Designing an antibody Fv against ribosomal protein uS9

Our target is uS9, a protein of the small ribosomal subunit, from Hydrogenovibrio crunogenus. The site we are looking at combines helices, loops and a short stretch of strand, and it is rich in acidic side chains, with a few basic ones among them.

Here is the target: MATEQYYGTGRRKNSVARVFLRAGSGKMTVNGRDVTEYFARETDLMVINQPLEATENADKFDVTITVTGGGTTGQAGAVRHGISRALVVFNEDNRSTLRQRGLLTRDARKVERKKVGLRKARRRPQFSKR

And here is the starting antibody: VH: QVQLQESGPGLVKPSETLSLTCTVSGFRVSKRNWHWVRQAPGKGLEWLGVILMGGVTTYNTPFTSRLTISVDTSKNQFSLKLSSVTAADTAVYYCARRYLGVLDHWGQGTLVTVSS VL: EIVLTQSPDFQSVTPKEKVTITCRASQSVSGRLHWYQQKPDQSPKLLIKHARFLESGIPSRFSGSGSGTDFTLTINSLEAEDAATYYCQQNEDDPWTFGQGTKLEIK

Modelled complex:
């Protein structure tokens, strides 16, 4: 009886998160530490939990997270993004809810650099509202 | 508002089964993890067990052979059964909701006395 | 099983004074330590979550600190309504366990 895991990666600015969900009771570990020890600010913890709450999966999974780069706010965003993508792997039906809440997209303000000379034919990517 | 209310017989004979129900209002029972905690008169709090979303249960070690926790989603309730009770099982029984790792809502508690 | 030992078991306190209650775990619980208040004939009420975060609706005179094995609940300027028994609780490991309780009474 193997324990299934659902994997997602997330990114926010210079932060990268690797997220593993498995059935459990809501225990979250970041870089080997309890999530509430790793993230000192309650607002960062709220950000991290948003995708689980939006999909009615709060406390359903034990979550193991590795995060690198950036500051703690960017890391919280990367973790949120990674959790969102892992939740889609868990159940594709979560995609529409997560997309509606803007939890599956990276920063929507990415701007393509304009080039001199022949104007670039392809359109700048446009994300929906974040 | 989320409210939890315990119900069941207040008196149970030794060797019989203690049976309690927690009725949840203002929230769907299927969307959280639900706990039972008890408190013998004049004593501290004792965790009994939990039922997780999906039906998996975990019981405190002394109760693993006697305790059953279950959910009835159609009635929006969860239940406790404790078999083969003795006087040591006399206590106030609380149901509670887990949210983000903590017990944020508790029922009012119901006293169950085990006596002949 | 993780044993939580509170100190003191009982304290008689003057209103407006600062009260400190400690909770020591038999092994590390990281930040997975929570505080509950239980007034006479009432159910427990969550006060402090994850060692240090105040639950919504709880007065700011309550605070929590600590990590690992040593935790503290502080009441700055005790009020009469704070007479109650206080419990710490850990959820690092199953089974979940509570401290034995600290009863505060008003002088």
């Amino acid at each position: 009886m193997a324990t299934e895991q659902y994997y997602g990666t997330g990114r926010r600015k210079n932060s990268v998160a690797r997220v593993f969900l498995r059935a459990g009771s809501g225990k979250m570990t970041v870089n080997g530490r309890d999530v509430t020890e790793y993230f000192a600010r309650e607002t960062d913890l709220m950000v991290i939990n948003q995708p689980l709450e939006a999909t009615e999966n709060a406390d359903k999974f034990d979550v193991t997270i590795t995060v690198t780069g950036g500051g703690t706010t960017g890391q919280a965003g990367a973790v949120r993004h990674g959790i969102s993508r892992a939740l889609v792997v868990f159940n594709e039906d979560n995609r529409s809810t997560l997309r509606q809440r803007g939890l599956l997209t990276r920063d929507a303000r990415k701007v393509e650099r304009k080039k001199v000379g022949l104007r670039k034919a392809r359109r700048r990517p446009q994300f929906s509202k974040r | 508002q989320v409210q939890l209310q315990e119900s069941g017989p207040g008196l149970v004979k030794p060797s019989e089964t203690l049976s309690l129900t927690c009725t949840v209002s203002g929230f769907r029972v299927s969307k959280r993890n639900w706990h039972w905690v008890r408190q013998a008169p004049g004593k501290g709090l004792e965790w009994l067990g939990v039922i997780l979303m999906g039906g998996v249960t975990t019981y405190n070690t002394p109760f693993t052979s006697r305790l059953t926790i279950s959910v009835d989603t159609s009635k929006n309730q969860f239940s406790l059964k404790l078999s083969s009770v003795t006087a040591a099982d006399t206590a106030v029984y609380y149901c509670a909701r887990r949210y983000l790792g903590v017990l944020d809502h508790w029922g009012q508690g119901t006293l169950v006395t085990v006596s002949s | 099983e993780i044993v939580l030992t509170q100190s003191p078991d009982f304290q008689s306190v003057t209103p407006k004074e600062k009260v400190t209650i400690t909770c020591r775990a038999s092994q590390s619980v990281s930040g997975r330590l929570h505080w509950y208040q239980q007034k006479p004939d009432q159910s427990p009420k969550l006060l402090i979550k994850h060692a240090r975060f105040l639950e919504s609706g709880i007065p700011s005179r309550f605070s929590g600190s600590g990590s690992g094995t040593d935790f503290t609940l502080t009441i700055n300027s005790l009020e009469a309504e704070d007479a109650a028994t206080y419990y710490c609780q850990q959820n690092e490991d199953d089974p979940w366990t509570f401290g034995q309780g600290t009863k505060l009474e008003i002088k």

Every structure and outcome that follows is a computed prediction, and none has been checked at the bench. Numbering runs sequentially along each chain, and antibody residues are marked VH or VL. Each round makes substitutions in the best design so far, which we call the template, and is compared with it.

1. We begin with VH N33Y/R98Y and VL R32K. VH Asn33 hydrogen-bonds to the backbone of target Asp59, and VH Arg98 to target Ser25. VL Arg32 lies against the target's Lys27, bonds to its Met28 backbone and forms a salt bridge with its Asp34. The design ranks far worse. It has no reliable placement on the target, so we cannot say which substitution is responsible.

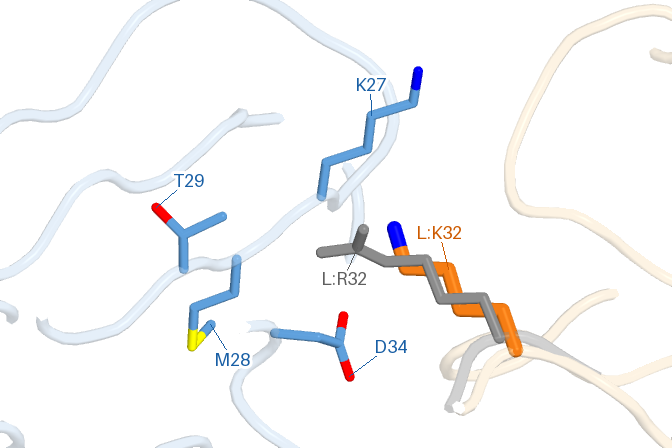
VL R32K, with the old side chain in gray, the new one in orange, and target Lys27, Met28, Thr29 and Asp34 in blue. Only one of the repeated predictions is pictured each time, with dashes for its possible hydrogen bonds; the text goes by what most predictions agree on, which may be fewer bonds.

2. Next come VH Y99N/L100N and VL R32F. In the template, VH Tyr99 hydrogen-bonds to target Glu53, the backbone of VH Leu100 bonds to target Asp59, and VL Arg32 pairs with target Asp34. Predicted binding is much weaker, and the docking is uncertain. Phenylalanine cannot form a salt bridge, which may contribute, but the effects are entangled.

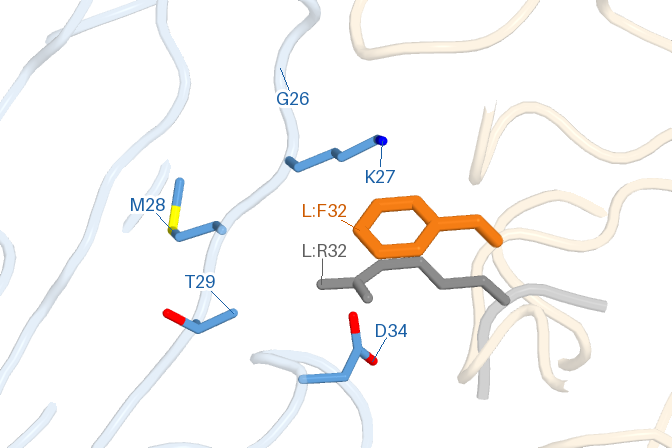
VL R32F beside target Gly26, Lys27, Met28, Thr29 and Asp34.

3. Now take VH L100H alone, in CDR-H3, where the leucine meets target Asp59 through its backbone. This is a predicted loss. Histidine keeps that bond and adds one to target Glu53, but VH Gly101 loses its bond to target Asp59, and VL contacts with target Glu37 and Glu42 disappear. Fitting the polar ring may shift the interface at a cost that the new contacts do not repay.

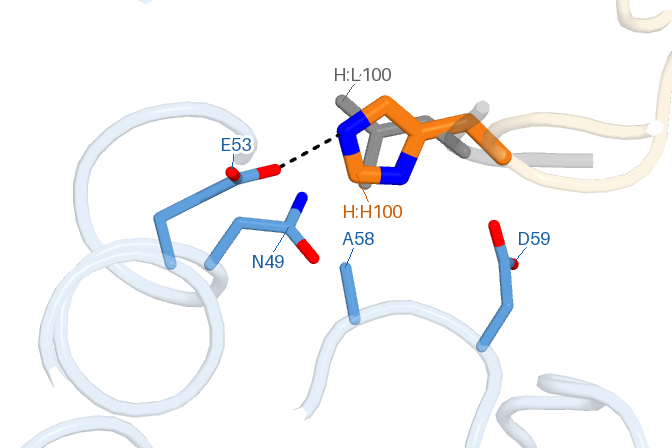
VH L100H with target Asn49, Glu53, Ala58 and Asp59.

4. VH K31R/M53R/R98E changes every VH binding loop. Lys31 forms a salt bridge with target Glu56, Met53 rests on target Asp59 and Lys60, and Arg98 bonds to target Ser25. By the score, the result is far inferior, and no dependable complex emerges. A glutamate near target Asp59 could be repelled, though this round does not isolate it.

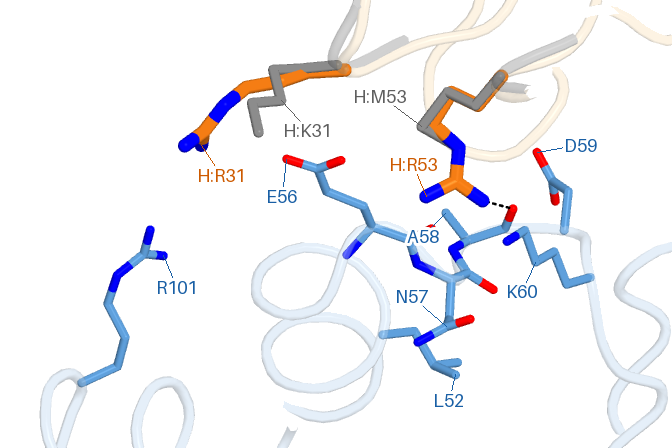
VH M53R and K31R near target Glu56, Asp59 and Lys60, with the old binder overlaid on the new pose.

5. VL R32W, in CDR-L1, puts an indole in place of the arginine that touches target Lys27, Met28 and Asp34. We get a large predicted loss. There is no trustworthy pose to inspect, but this substitution is enough by itself, which suggests that the present template depends on the arginine's charge or polar contacts.

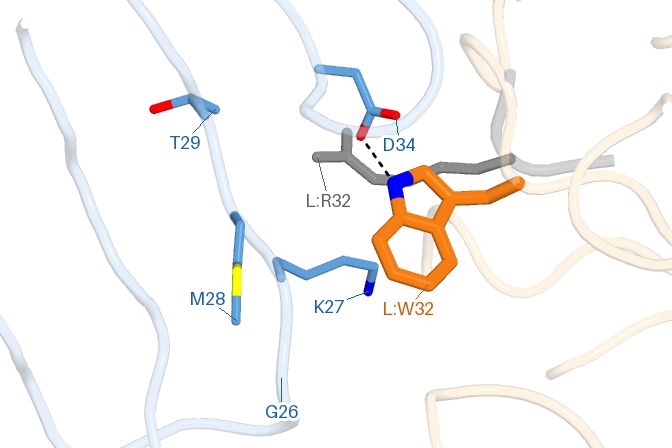
VL R32W with target Gly26, Lys27, Met28, Thr29 and Asp34.

6. This round combines VH K31N/N33P with VL S30R. The old VH residues engage target Glu56 and the Asp59 backbone, while VL Ser30 only grazes target Asp34 and Glu37. The combination ranks far worse, with its position on the target unresolved. Removing a salt bridge and constraining CDR-H1 with proline are both plausible causes.

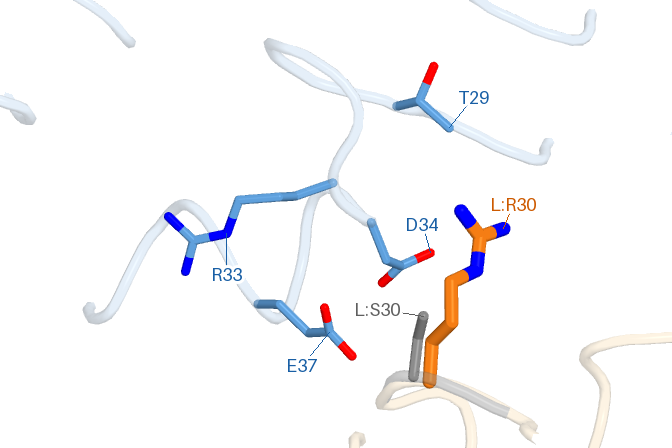
VL S30R near target Thr29, Arg33, Asp34 and Glu37.

7. Consider VH L52T with VL H50L/E92Y. VH Leu52 sits against target Ser25, VL His50 against target Thr36, and VL Glu92 holds target Lys27 by a salt bridge and a backbone hydrogen bond. Binding is predicted to be much weaker. VL Leu50 still meets Thr36, but VH Thr52 makes no lasting contact and VL Tyr92 keeps only the backbone bond. Bonds to the target backbone at Ser25 and Asp59 also go, so the cost is probably spread across the interface.

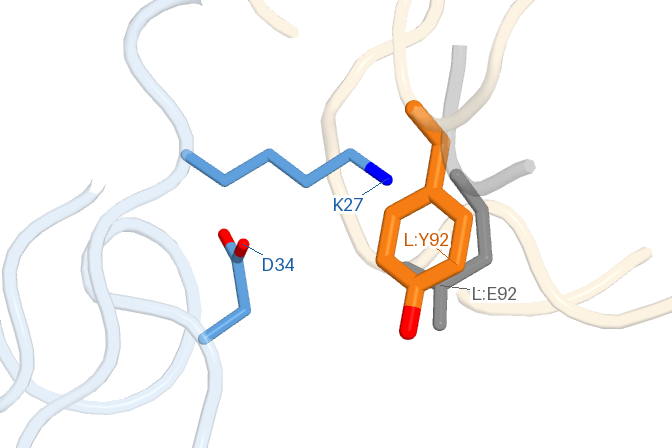
VL E92Y with target Lys27 and Asp34.

8. We turn to VH R32L, in CDR-H1, where the arginine only brushes target Ala58. The variant is inferior by the score. Leucine does settle against Ala58, but VH Leu52 and Arg98 each give up contact with target Ser25. The added packing may not cover that loss, or the removal of positive charge near an acidic surface.

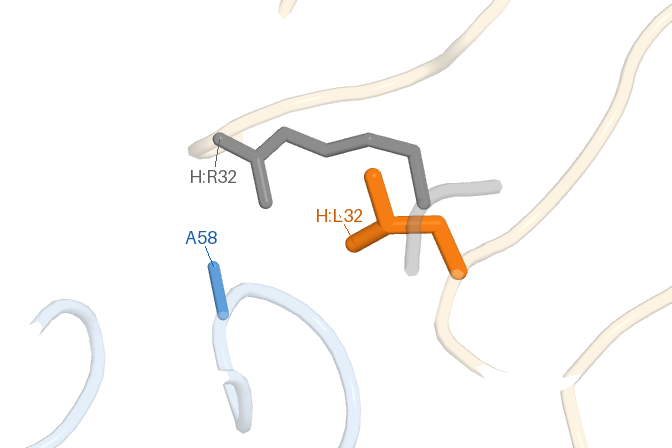
VH R32L beside target Ala58.

9. VL R32Y offers a ring with a hydroxyl where arginine bonds to target Met28 and Asp34. It ranks far worse, and no convincing docking is found. As with tryptophan, an uncharged aromatic seems unable to stand in for arginine in the starting design, which is still our template.

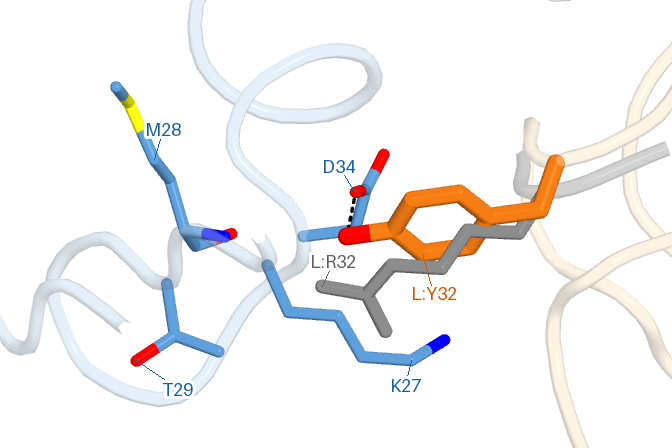
VL R32Y with target Lys27, Met28, Thr29 and Asp34.

10. VH Y99N now appears alone, removing the CDR-H3 tyrosine that hydrogen-bonds to target Glu53. The outcome is a slight predicted gain, and this becomes the template. Asparagine makes only glancing contact with target Asp59, so the contacts do not explain the gain. They do suggest that the Glu53 bond is dispensable here.

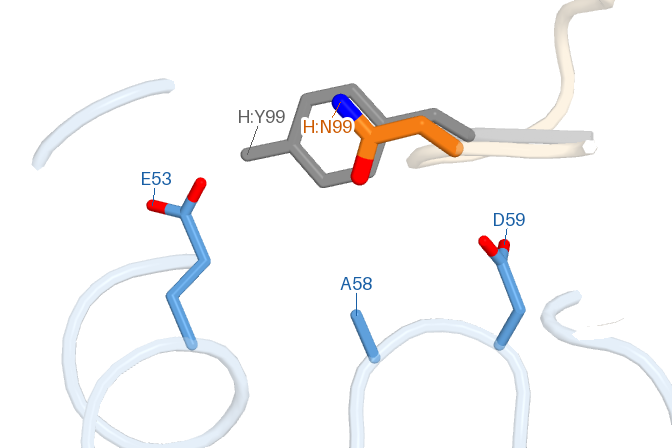
VH Y99N with target Glu53, Ala58 and Asp59.

11. Next door is VH R98Q. In the current template, the arginine bonds to the backbone of target Ser25 and leans on target Asp59. Predicted binding is stronger, and we carry the substitution forward. Glutamine preserves both interactions, while VH Met53 gains packing against target Asp59 and VL Ser30 a bond to target Glu37. Apparently this position needs no positive charge, and a shorter hydrogen-bonding side chain may let the antibody sit more comfortably.

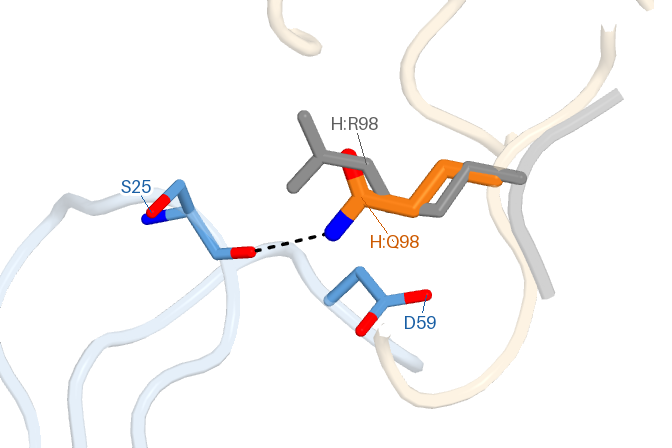
VH R98Q with target Ser25 and Asp59.

12. Here VH M53E joins VL S30R/R32W. VH Met53 touches target Asp59 and Lys60, VL Ser30 bonds to target Glu37, and VL Arg32 pairs with target Asp34. The ranking is essentially unchanged, so the template stays. VH Glu53 forms a salt bridge with target Lys60, and VL Trp32 lies on target Gly26 and Lys27 and hydrogen-bonds to Asp34. Notice that VL Arg30 takes over the Asp34 salt bridge. That may be why tryptophan is tolerated now, although the other differences from round 5 could also matter.

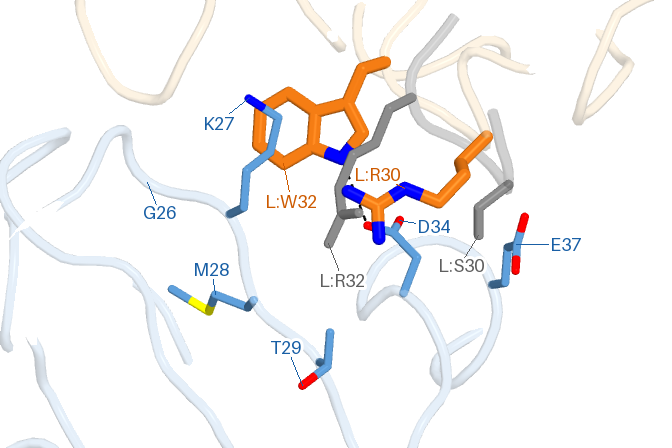
VL R32W and S30R with target Gly26, Lys27, Asp34 and Glu37.

13. Now we have VH R32H/M53Q/N99Y. Arg32 and Asn99 scarcely reach the target loop around Asp59, and Met53, in CDR-H2, rests on target Asp59 and Lys60. This design is superior by the score and becomes the template. VH Gln53 bonds to the backbone of target Ala58 while staying against Lys60. The restored VH Tyr99 bonds to target Glu53 and packs against it and Ala58, and VH Gln98 adds a bond to target Asp59. VH His32 has no persistent contact, and VH Lys31 loses its salt bridge. Better hydrogen bonding around this target loop is a likely explanation, but no single substitution can take the credit.

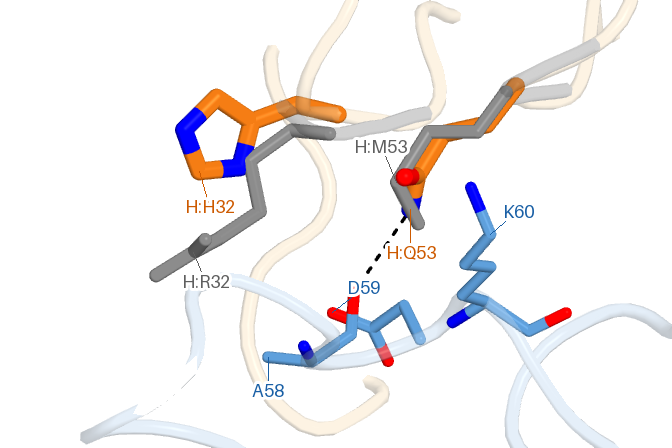
VH M53Q and R32H with target Ala58, Asp59 and Lys60.

14. VL R52E reverses a charge in CDR-L2, where arginine hydrogen-bonds to the target backbone at Thr36, Phe39 and Ala40. We see a slight predicted loss. Glutamate cannot donate hydrogen bonds to backbone carbonyls and hardly reaches this patch. Gains elsewhere, including the return of the salt bridge from VH Lys31 to target Glu56, may soften the cost.

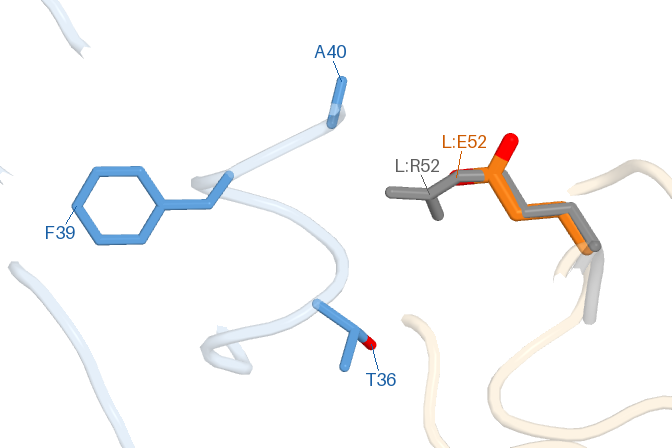
VL R52E beside target Thr36, Phe39 and Ala40.

15. With VH Q53H, we replace the glutamine that bonds to the backbone of target Ala58 and lies against Lys60. The two designs rank about level, and glutamine stays. Histidine reproduces both contacts, so either polar side chain seems able to do the job.

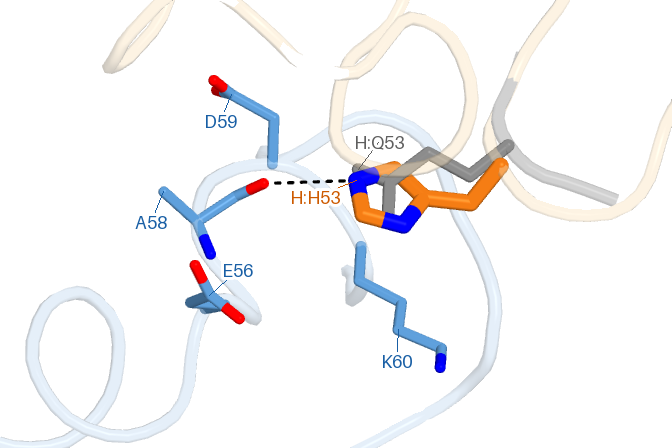
VH Q53H with target Glu56, Ala58, Asp59 and Lys60.

16. VL R32K returns on its own. The arginine pairs with target Asp34 and bonds to the Met28 backbone, while sitting close to the positive charge of target Lys27. Predicted binding hardly moves, and we keep the template. Lysine retains the packing and salt bridge with Asp34, but not the Met28 or Lys27 contacts, and VL Glu92 loses its backbone bond to target Lys27. The Asp34 pairing may be what matters most, with reduced repulsion perhaps offsetting the losses.

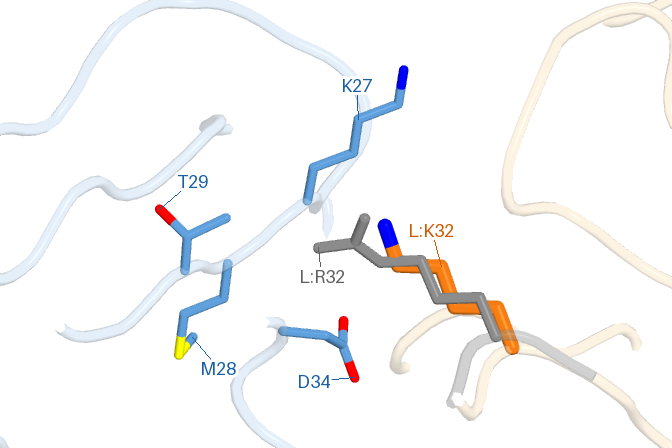
VL R32K with target Lys27, Met28, Thr29 and Asp34.

17. VH Y99D puts a short acid in place of the tyrosine that contacts target Glu53 and Ala58. The design ranks worse. Those contacts vanish, the new carboxylate sits near target Asp59, and VH Gln98 loses its bond to that residue. Since the similarly sized but neutral asparagine is acceptable in round 10, charge repulsion is a likelier cause than loss of the ring alone.

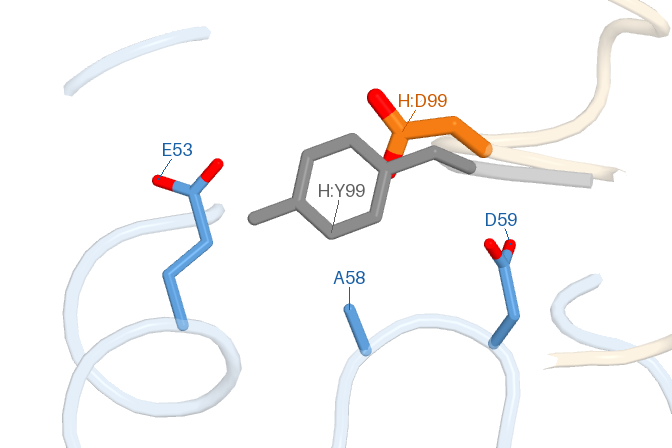
VH Y99D with target Glu53, Ala58 and Asp59.

18. VH G101S adds a small side chain in CDR-H3, where glycine bonds through its backbone to target Asp59. By the score it is about a tie, and glycine stays. Serine keeps the backbone bond, which probably explains the tolerance. Farther away, VL Glu92 gains a salt bridge to target Lys27 as VL Arg32 loses its bond to target Met28.

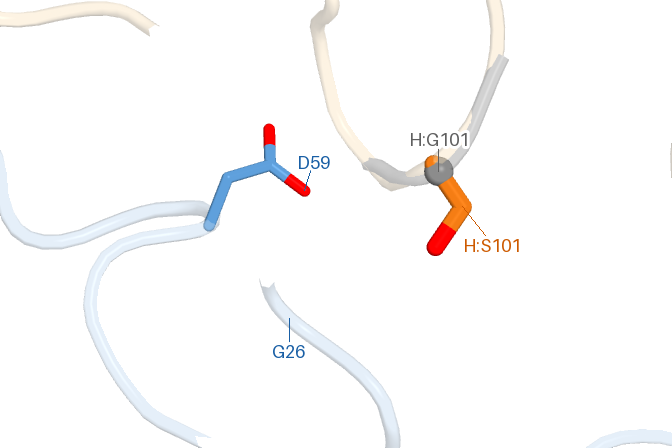
VH G101S with target Gly26 and Asp59.

The best design overall is the one from round 13. It carries VH R32H/M53Q/R98Q, with VH Tyr99 restored and VL unchanged. It ranks far better than the start, and its interface is predicted with confidence.

Here is its sequence: VH: QVQLQESGPGLVKPSETLSLTCTVSGFRVSKHNWHWVRQAPGKGLEWLGVILQGGVTTYNTPFTSRLTISVDTSKNQFSLKLSSVTAADTAVYYCARQYLGVLDHWGQGTLVTVSS VL: EIVLTQSPDFQSVTPKEKVTITCRASQSVSGRLHWYQQKPDQSPKLLIKHARFLESGIPSRFSGSGSGTDFTLTINSLEAEDAATYYCQQNEDDPWTFGQGTKLEIK

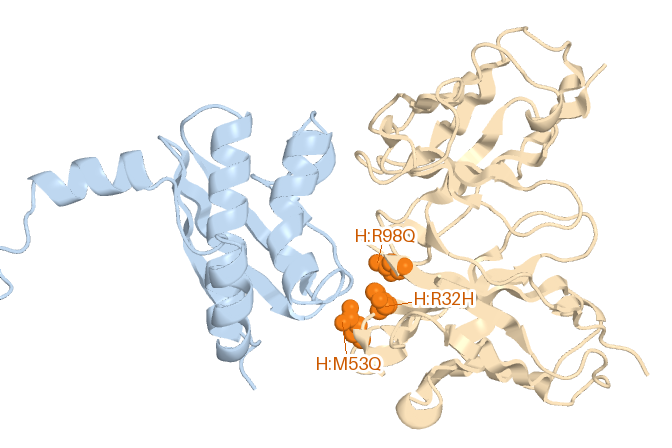
The whole final complex, with the target in pale blue, the binder in pale orange and the side chains that differ from the start as orange spheres.

So what does this target want? Around its Ala58, Asp59 and Lys60, the predictions favor neutral side chains that make hydrogen bonds: glutamine at VH 98, which also reaches target Ser25, and glutamine or histidine at VH 53. VH Asn33 and the backbone of VH 100 and 101 complete the hold on Asp59, with leucine preferred to histidine at 100, and glycine or serine acceptable at 101. VH 99 takes tyrosine or asparagine, depending on its surroundings.

On the VL side, the predictions favor a positive charge facing target Asp34, from arginine or lysine at VL 32 or possibly arginine at VL 30. They mildly prefer arginine to glutamate at VL 52, against the target backbone, while VL His50 and Phe53 supply packing on the helices. They argue against aspartate at VH 99, leucine at VH 32, and an aromatic at VL 32 when nothing else supplies the salt bridge to target Asp34.